# Designing a nanobody against a bacterial oxidoreductase domain

The target is a bacterial protein annotated as containing a pyruvate/ketoisovalerate oxidoreductase catalytic domain. The binding site lies on helices and loops near the end of the chain, where hydrophobic side chains mingle with charged ones.

Target sequence: MKKEIIFFGKGGQGLGVMGKILALSAILEGKEVSSSPSYGGEVTGGLSQSEVIVSDEKIDFPTVLEPDILIIFSQMAIPKTKNKIMIFYDPDLIDAGKLSKNHELIPVPATKMAMEISGERSIANMIMLGAVIAKTQMVKPESIIKIIHEELKGKNPELNEKAFMEGFRLR

The binder is a nanobody of 114 residues, numbered sequentially along the chain rather than by an antibody scheme.

Starting nanobody: QVQLVESGGGLVQVGGSLRLSCVVSGSIDFILLIGWYRQAPGKRREMVADITYSGLANYAGSVKGRFTISRDNAKKTSYLQMNNVKPEDTGVYYCRLFYYDDYWGQGTQVTVSS

A model of the two together, with the target as the first chain:
């Protein structure tokens, strides 16, 4: 198995955290991983992306060339791809009518769910990650939960675990 | 390969208490989100409570303050403590395990009598 993932959005939407948790979870499982924390992360309020490669085999090229999976939190300047891919999007942030219908489009109401669960949008990234893991099965959900508790100490890891599980159960 | 077995159901008087147990067994060692559901005669199956691995619980409004969900991860067991039961709590109570495949128990009957 090899999966190339882009998390795309704006600075402050937790794209780096999503990528880091996924990468560390894959490492915990003994998989080969390449992770780029964020392109354009210096642009406050601007467009940003995080890239992760997860593979059962050695990774010769540590940069995402053609993503298999795209997770989007911003409508503007969405990365173009040559091939049909899987696109996870938040319908509160993304107008699906502007997305190419050649792709597999997966709506995840992460912002709405975050507001219902906690009144805070900050856990929307964990809800989205839950839906991605449930659909793609690229790592075990228990690995994600362990890493959430390690990486989000002092940032309410219990709520982030709940957020992840609420996204995971959408499947 | 994965089995959920509920126990502790039975007849209970209005205002009384009952404790349900759900034991998870088989080829799964890490129990994720686990929940309790119930189905009254002629009604849809509805969520009662669920609880995350780390112990964060969520309740249906109709049982909040009266029921308590808990879990013992070492024993792969969830408990539903039902206090101050009402006639509308009558039904079959099911345990549900969330994973890639959903797993359900066979259910345990709870009957609340006056």
């Amino acid at each position: 198995m090899k999966k190339e993932i882009i998390f795309f959005g704006k600075g402050g939407q937790g794209l780096g955290v999503m990528g880091k948790i996924l990468a560390l979870s894959a490492i915990l499982e003994g998989k080969e991983v390449s992770s780029s924390p964020s392109y354009g992360g210096e642009v406050t309020g601007g467009l940003s992306q995080s890239e992760v490669i997860v593979s059962d085999e050695k990774i010769d090229f540590p940069t995402v060339l053609e993503p298999d999976i795209l997770i989007i939190f911003s409508q503007m300047a969405i990365p173009k791809t040559k091939n049909k891919i899987m696109i996870f999007y938040d319908p509160d942030l993304i107008d699906a009518g502007k997305l190419s219908k050649n792709h597999e489009l997966i709506p995840v109401p992460a912002t709405k769910m975050a507001m219902e669960i906690s009144g805070e949008r900050s856990i929307a990234n964990m809800i989205m990650l839950g839906a991605v893991i449930a659909k793609t099965q690229m790592v075990k959900p228990e690995s994600i939960i362990k890493i959430i508790h390690e990486e989000l100490k002092g940032k309410n890891p219990e709520l982030n675990e709940k957020a992840f599980m609420e996204g995971f159960r959408l499947r | 390969q994965v089995q959920l077995v509920e126990s502790g159901g039975g007849l209970v008087q209005v205002g009384g208490s009952l404790r349900l147990s759900c034991v998870v067994s088989g080829s799964i060692d890490f129990i994720l989100l686990i929940g309790w559901y119930r189905q009254a005669p002629g009604k849809r199956r509805e969520m009662v409570a669920d609880i995350t691995y780390s112990g964060l619980a969520n309740y249906a409004g109709s049982v909040k303050g009266r029921f308590t969900i808990s879990r013992d991860n070492a024993k792969k067991t969830s408990y539903l403590q039902m206090n101050n039961v009402k006639p509308e709590d009558t039904g079959v109570y099911y345990c549900r395990l969330f994973y890639y495949d959903d797993y359900w128990g066979q259910g345990t009957q709870v009957t609340v009598s006056s």

All structures and binding outcomes here are computed, and none has been tested by experiment.

In the starting model, the nanobody's CDR1 lies against target residues including E142, I145 and M165. CDR2 meets the helix carrying E158, E161 and K162, while CDR3 reaches P141, F168 and R171. The target's R169 forms a hydrogen bond with the binder's framework Y37 and a salt bridge with its D50.

Every substitution is in the nanobody. Each mutant is built on, and compared with, the baseline, meaning the best design so far.

## T52I

T52I is predicted to bind more tightly than the baseline. In CDR2, threonine packs against the target's K162, whereas isoleucine reaches E161 as well. Both target residues have hydrocarbon stems beneath their charged tips, and a larger nonpolar side chain plausibly covers these better. T52I joins the baseline.

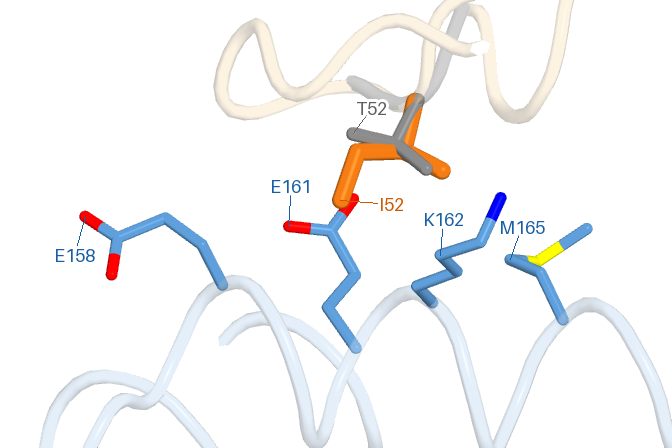
T52I beside target E158, E161, K162 and M165, with the old side chain in gray, the new one in orange and target residues in blue. Only one of the repeated predictions is pictured each time, with dashes for its possible hydrogen bonds; the discussion ignores those that don't recur across predictions.

## I52V

For the I52V mutant, the modelled interface binds worse. Valine still touches the target's E161 and K162 and also meets M165, so the contacts do not explain the decline. Being a carbon shorter, it may fill the space less snugly. I52 stays.

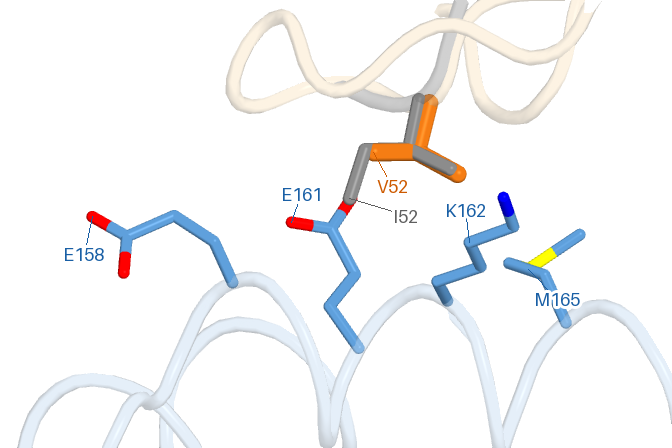
I52V with target E158, E161, K162 and M165.

## S54Y+Y100E

S54Y+Y100E may well bind far less tightly than the baseline, according to the prediction. In the baseline, S54 of CDR2 hydrogen-bonds to the target's E161 through both side chain and backbone. Y100 of CDR3 rests against target A134, Q137, P141 and F168, with hydrogen bonds to the V139 backbone and to R171.

The mutant has no reliable placement, so its contacts cannot be read. Crowding at position 54 or a charge replacing the ring at 100 could each be responsible. Neither substitution is kept.

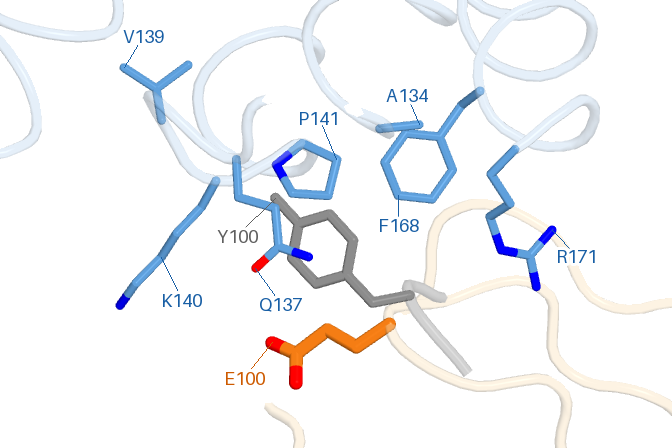
Y100E, laid onto the earlier design's pose, with target A134, Q137, P141 and F168 among the residues drawn.

## L32P+R96K

L32P+R96K is probably tighter than the baseline in the model. L32 of CDR1 touches target P141, E142 and M165, and proline retains only M165. R96 of CDR3 sits near the target's similarly positive R169, while lysine makes no persistent contact. The binder's F30 also loses K146, and its Y100 loses A134.

The prediction thus improves as contacts disappear. Proline may stiffen the loop, or lysine may ease repulsion, but the pair does not separate these effects. Both substitutions enter the baseline.

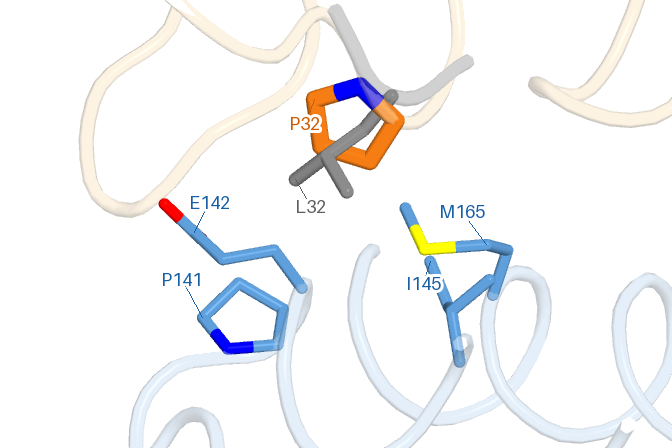
L32P with target P141, E142, I145 and M165.

## D101S

With D101S, the interface is predicted to bind about as before. The CDR3 aspartate only grazes the target's R171, and serine forms a backbone hydrogen bond to it. The negative charge here appears to contribute little. D101 is retained.

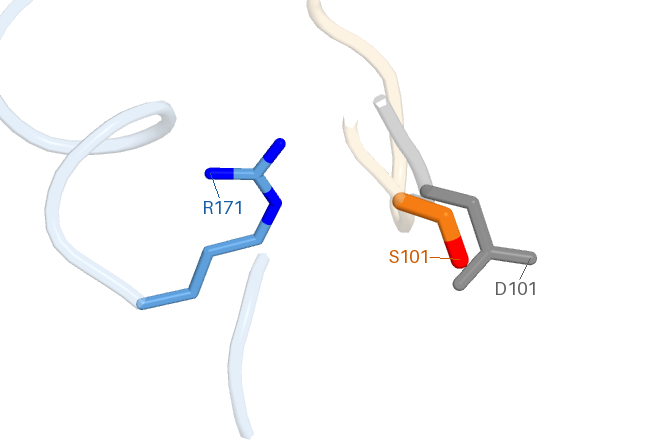
D101S next to target R171.

## F30W+Y53L

F30W+Y53L is expected to bind far less tightly than the baseline. F30 of CDR1 lies against target E142 and I145, but tryptophan keeps only E142. In CDR2, leucine preserves Y53's backbone hydrogen bond to E161 and picks up I145, while the binder's L56 loses E158.

The larger ring may fit poorly, or leucine may disturb CDR2, and neither can be singled out. The pair is dropped.

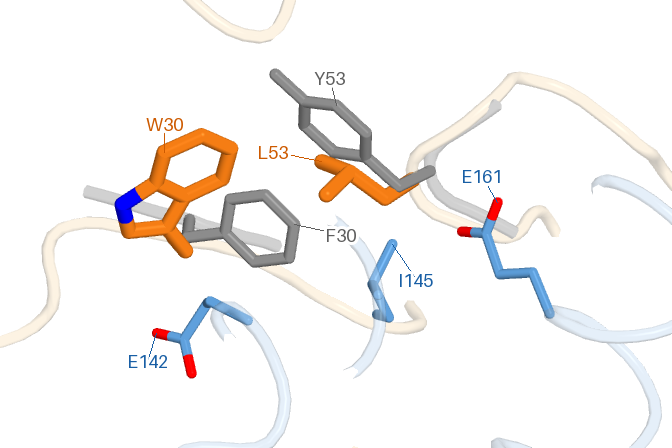
F30W+Y53L with target E142, I145 and E161.

## I52H

I52H comes out far looser than the baseline in the prediction. Isoleucine now contacts target E161, K162 and M165, and histidine gives up E161. Elsewhere, the binder's F30 gains K146 and its P32 gains P141 and I145, evidently without compensating. A flat, polar ring seems a poor match for a space lined with hydrocarbon, so I52 remains.

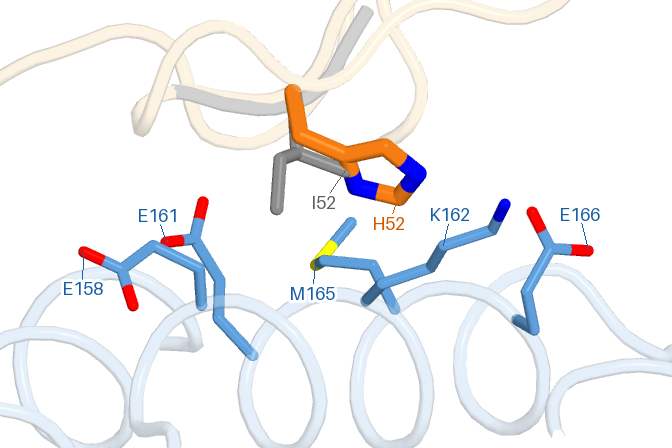
I52H with target E158, E161, K162, M165 and E166.

## Y99I

For the Y99I mutant, the computed interface binds far worse. Y99 of CDR3 lies against target P141 and E142 and hydrogen-bonds to E142. Isoleucine merely brushes F168 and R171, although the binder's P32 gains P141. One possibility is that a side chain branching so close to the backbone sits badly in this part of the loop. The baseline keeps Y99.

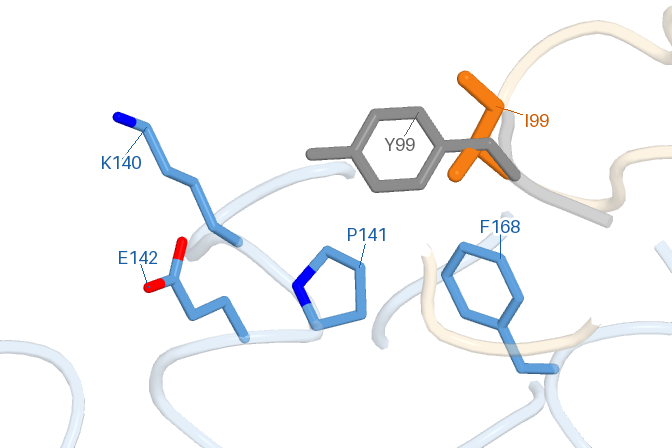
Y99I with target K140, P141, E142 and F168.

## L33Y+I52K

The prediction suggests that L33Y+I52K binds far less tightly than the baseline. L33 of CDR1 normally rests on target M165 and R169, and I52 on E161, K162 and M165. The mutant cannot be placed with confidence. Tyrosine may be too bulky, or lysine may bring an unwelcome charge beside the target's K162. Neither is carried forward.

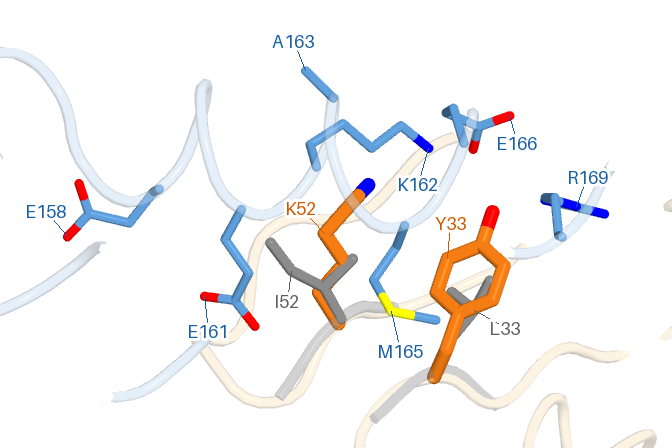
L33Y+I52K, laid onto the earlier design's pose, with target E161, K162, M165 and R169 among the residues drawn.

## Y99E+Y100D

Y99E+Y100D is modelled as far looser than the baseline. The two CDR3 tyrosines ordinarily cover target Q137, P141, E142 and F168. With acids in their place, the nanobody adopts a different pose, and both new residues form salt bridges with the target's K10, outside the original site.

These salt bridges belong to a poorer complex, which suggests that they do not replace what the rings provide. The baseline is unchanged.

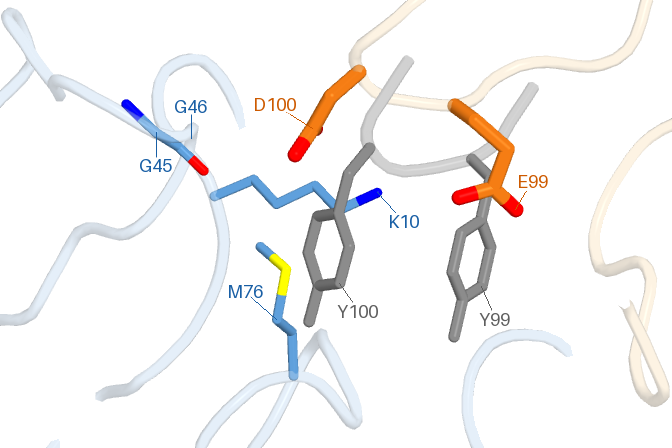
Y99E+Y100D, with the old binder laid onto the new pose, near target K10, G45, G46 and M76.

## L33V+D102Q

For L33V+D102Q, predicted binding is far worse. Valine keeps L33's contacts with target M165 and R169, though the binder's I52 loses M165. In CDR3, neutral glutamine gives up D102's salt bridge with the target's R171 and finds no lasting partner.

The lost charge pair is a natural suspect, but thinner packing around M165 could matter too. Both substitutions are discarded.

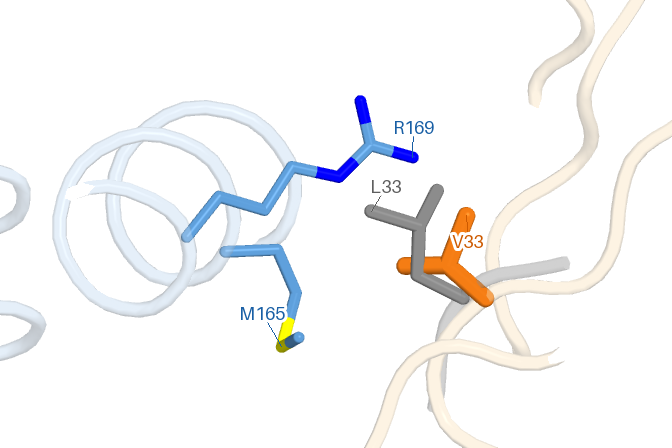
L33V with target M165 and R169.

## F98V

F98V may well bind more tightly than the baseline, judging by the model. Phenylalanine and valine at this CDR3 position both pack against the target's R169. The only new interaction is nominally unfavorable, as the binder's K96 comes close to that same arginine.

The contacts therefore leave the gain unexplained, though a smaller side chain may let the loop settle more comfortably. F98V joins the baseline.

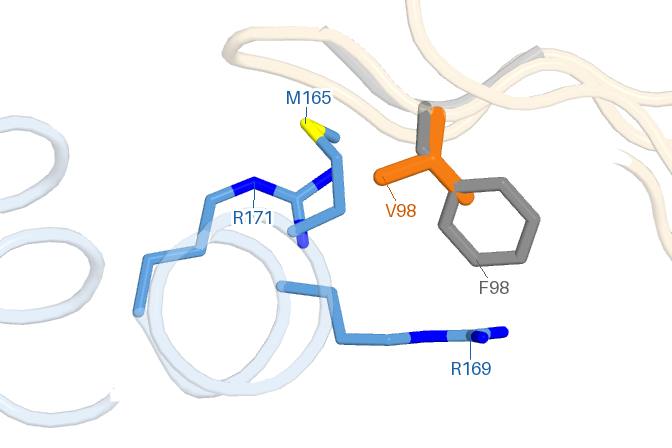
F98V with target M165, R169 and R171.

## Y53F+Y99L

Y53F+Y99L is probably indistinguishable from the baseline in predicted binding. Phenylalanine preserves position 53's backbone hydrogen bond to target E161. Leucine keeps position 99's backbone hydrogen bond to R171 but loses P141 and E142, and the binder's Y100 also loses P141.

Y99I gave up the same side-chain contacts and fared far worse, so their loss cannot be the whole explanation there. Leucine branches farther from the backbone and may fit better, but this mutant also carries F53 and V98, which clouds the comparison. Both tyrosines stay.

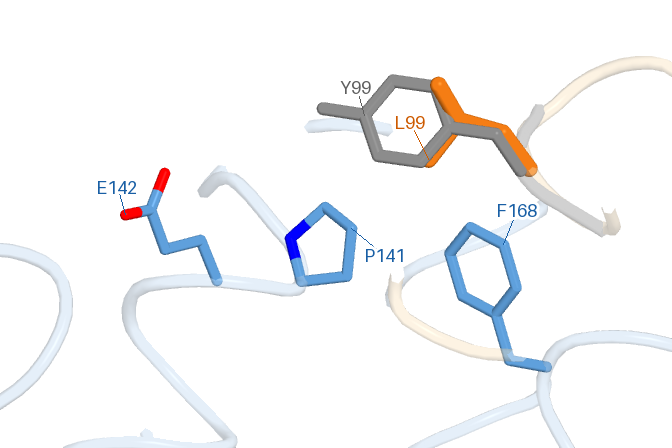
Y99L with target P141, E142 and F168.

## L33M

With L33M, the modelled interface binds essentially as before. Methionine maintains the contacts with target M165 and R169 and extends to K162, while the binder's Y99 stops packing against E142. A flexible hydrophobic side chain of similar size appears to serve as well as leucine. L33 is retained.

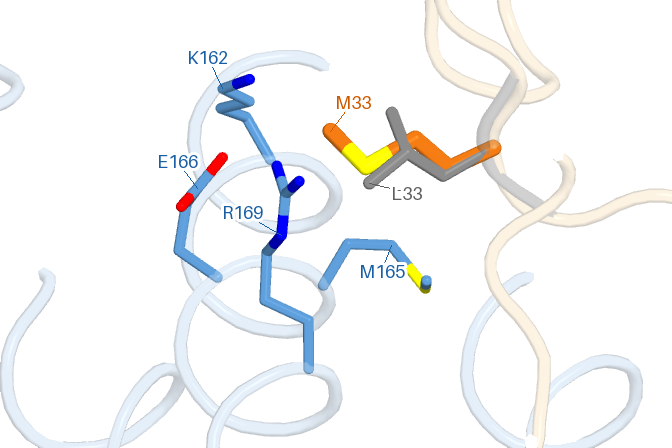
L33M with target K162, M165, E166 and R169.

## N58K

N58K is expected to bind about as tightly as the baseline. Asparagine and lysine at this CDR2 position both only skim the target's K162. The added positive charge presumably stays exposed enough to cost little. N58 stays.

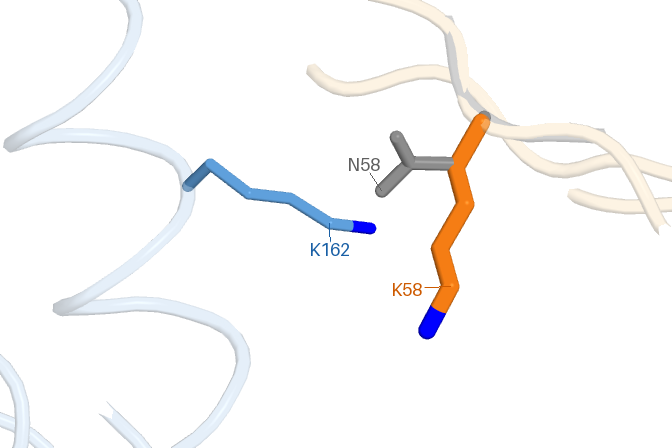
N58K near target K162.

## D101L

D101L, by prediction, is on a par with the baseline. In the current model, D101 makes a backbone hydrogen bond to the target's R171, and leucine does the same. Acidic, small polar and hydrophobic residues all perform similarly here, as expected of a contact made through the main chain. The substitution is not kept.

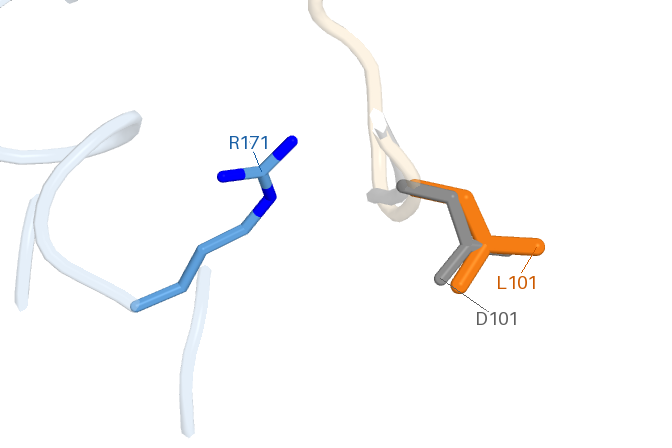
D101L next to target R171.

## The resulting design

The best design overall is the F98V mutant, which carries L32P+T52I+R96K+F98V relative to the start. It is predicted to bind far better than the starting nanobody, and its interface is modelled with confidence.

Final nanobody: QVQLVESGGGLVQVGGSLRLSCVVSGSIDFIPLIGWYRQAPGKRREMVADIIYSGLANYAGSVKGRFTISRDNAKKTSYLQMNNVKPEDTGVYYCKLVYYDDYWGQGTQVTVSS

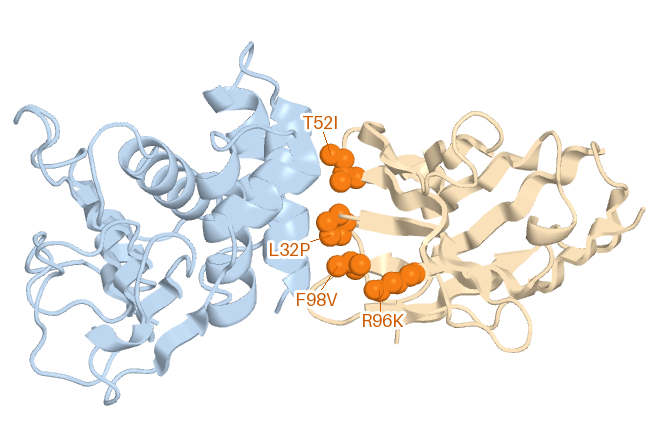
The whole final complex, with the target in pale blue, the binder in pale orange and side chains that differ from the start as orange spheres.

## What this target wants from a binder

The predictions favor aliphatic packing along the target helix bearing E161, K162, M165 and R169. At binder position 52, isoleucine does better than threonine, valine or histidine. Leucine or methionine suits position 33, and valine is preferred to phenylalanine at 98. P32 and K96 are favored as a pair.

The best model also keeps F30 against target E142 and I145, Y100 against Q137, P141 and F168, and Y99 against P141 and E142. Its polar contacts include the binder's S54 with E161, Y37 with R169, D50 with K162 and R169, and D102 with R171. Apart from Y99, none of these binder residues is changed alone, so keeping them is prudent rather than shown to be necessary. Positions 58 and 101 look permissive, and F53 with L99 is tolerated.

The predictions most clearly disfavor histidine at 52 and isoleucine at 99. Combinations that put acids in place of the CDR3 tyrosines, enlarge the side chain at 30 or 33 to a bigger or new ring, or remove the charge at 102 also fare badly, although the blame within each pair is unresolved.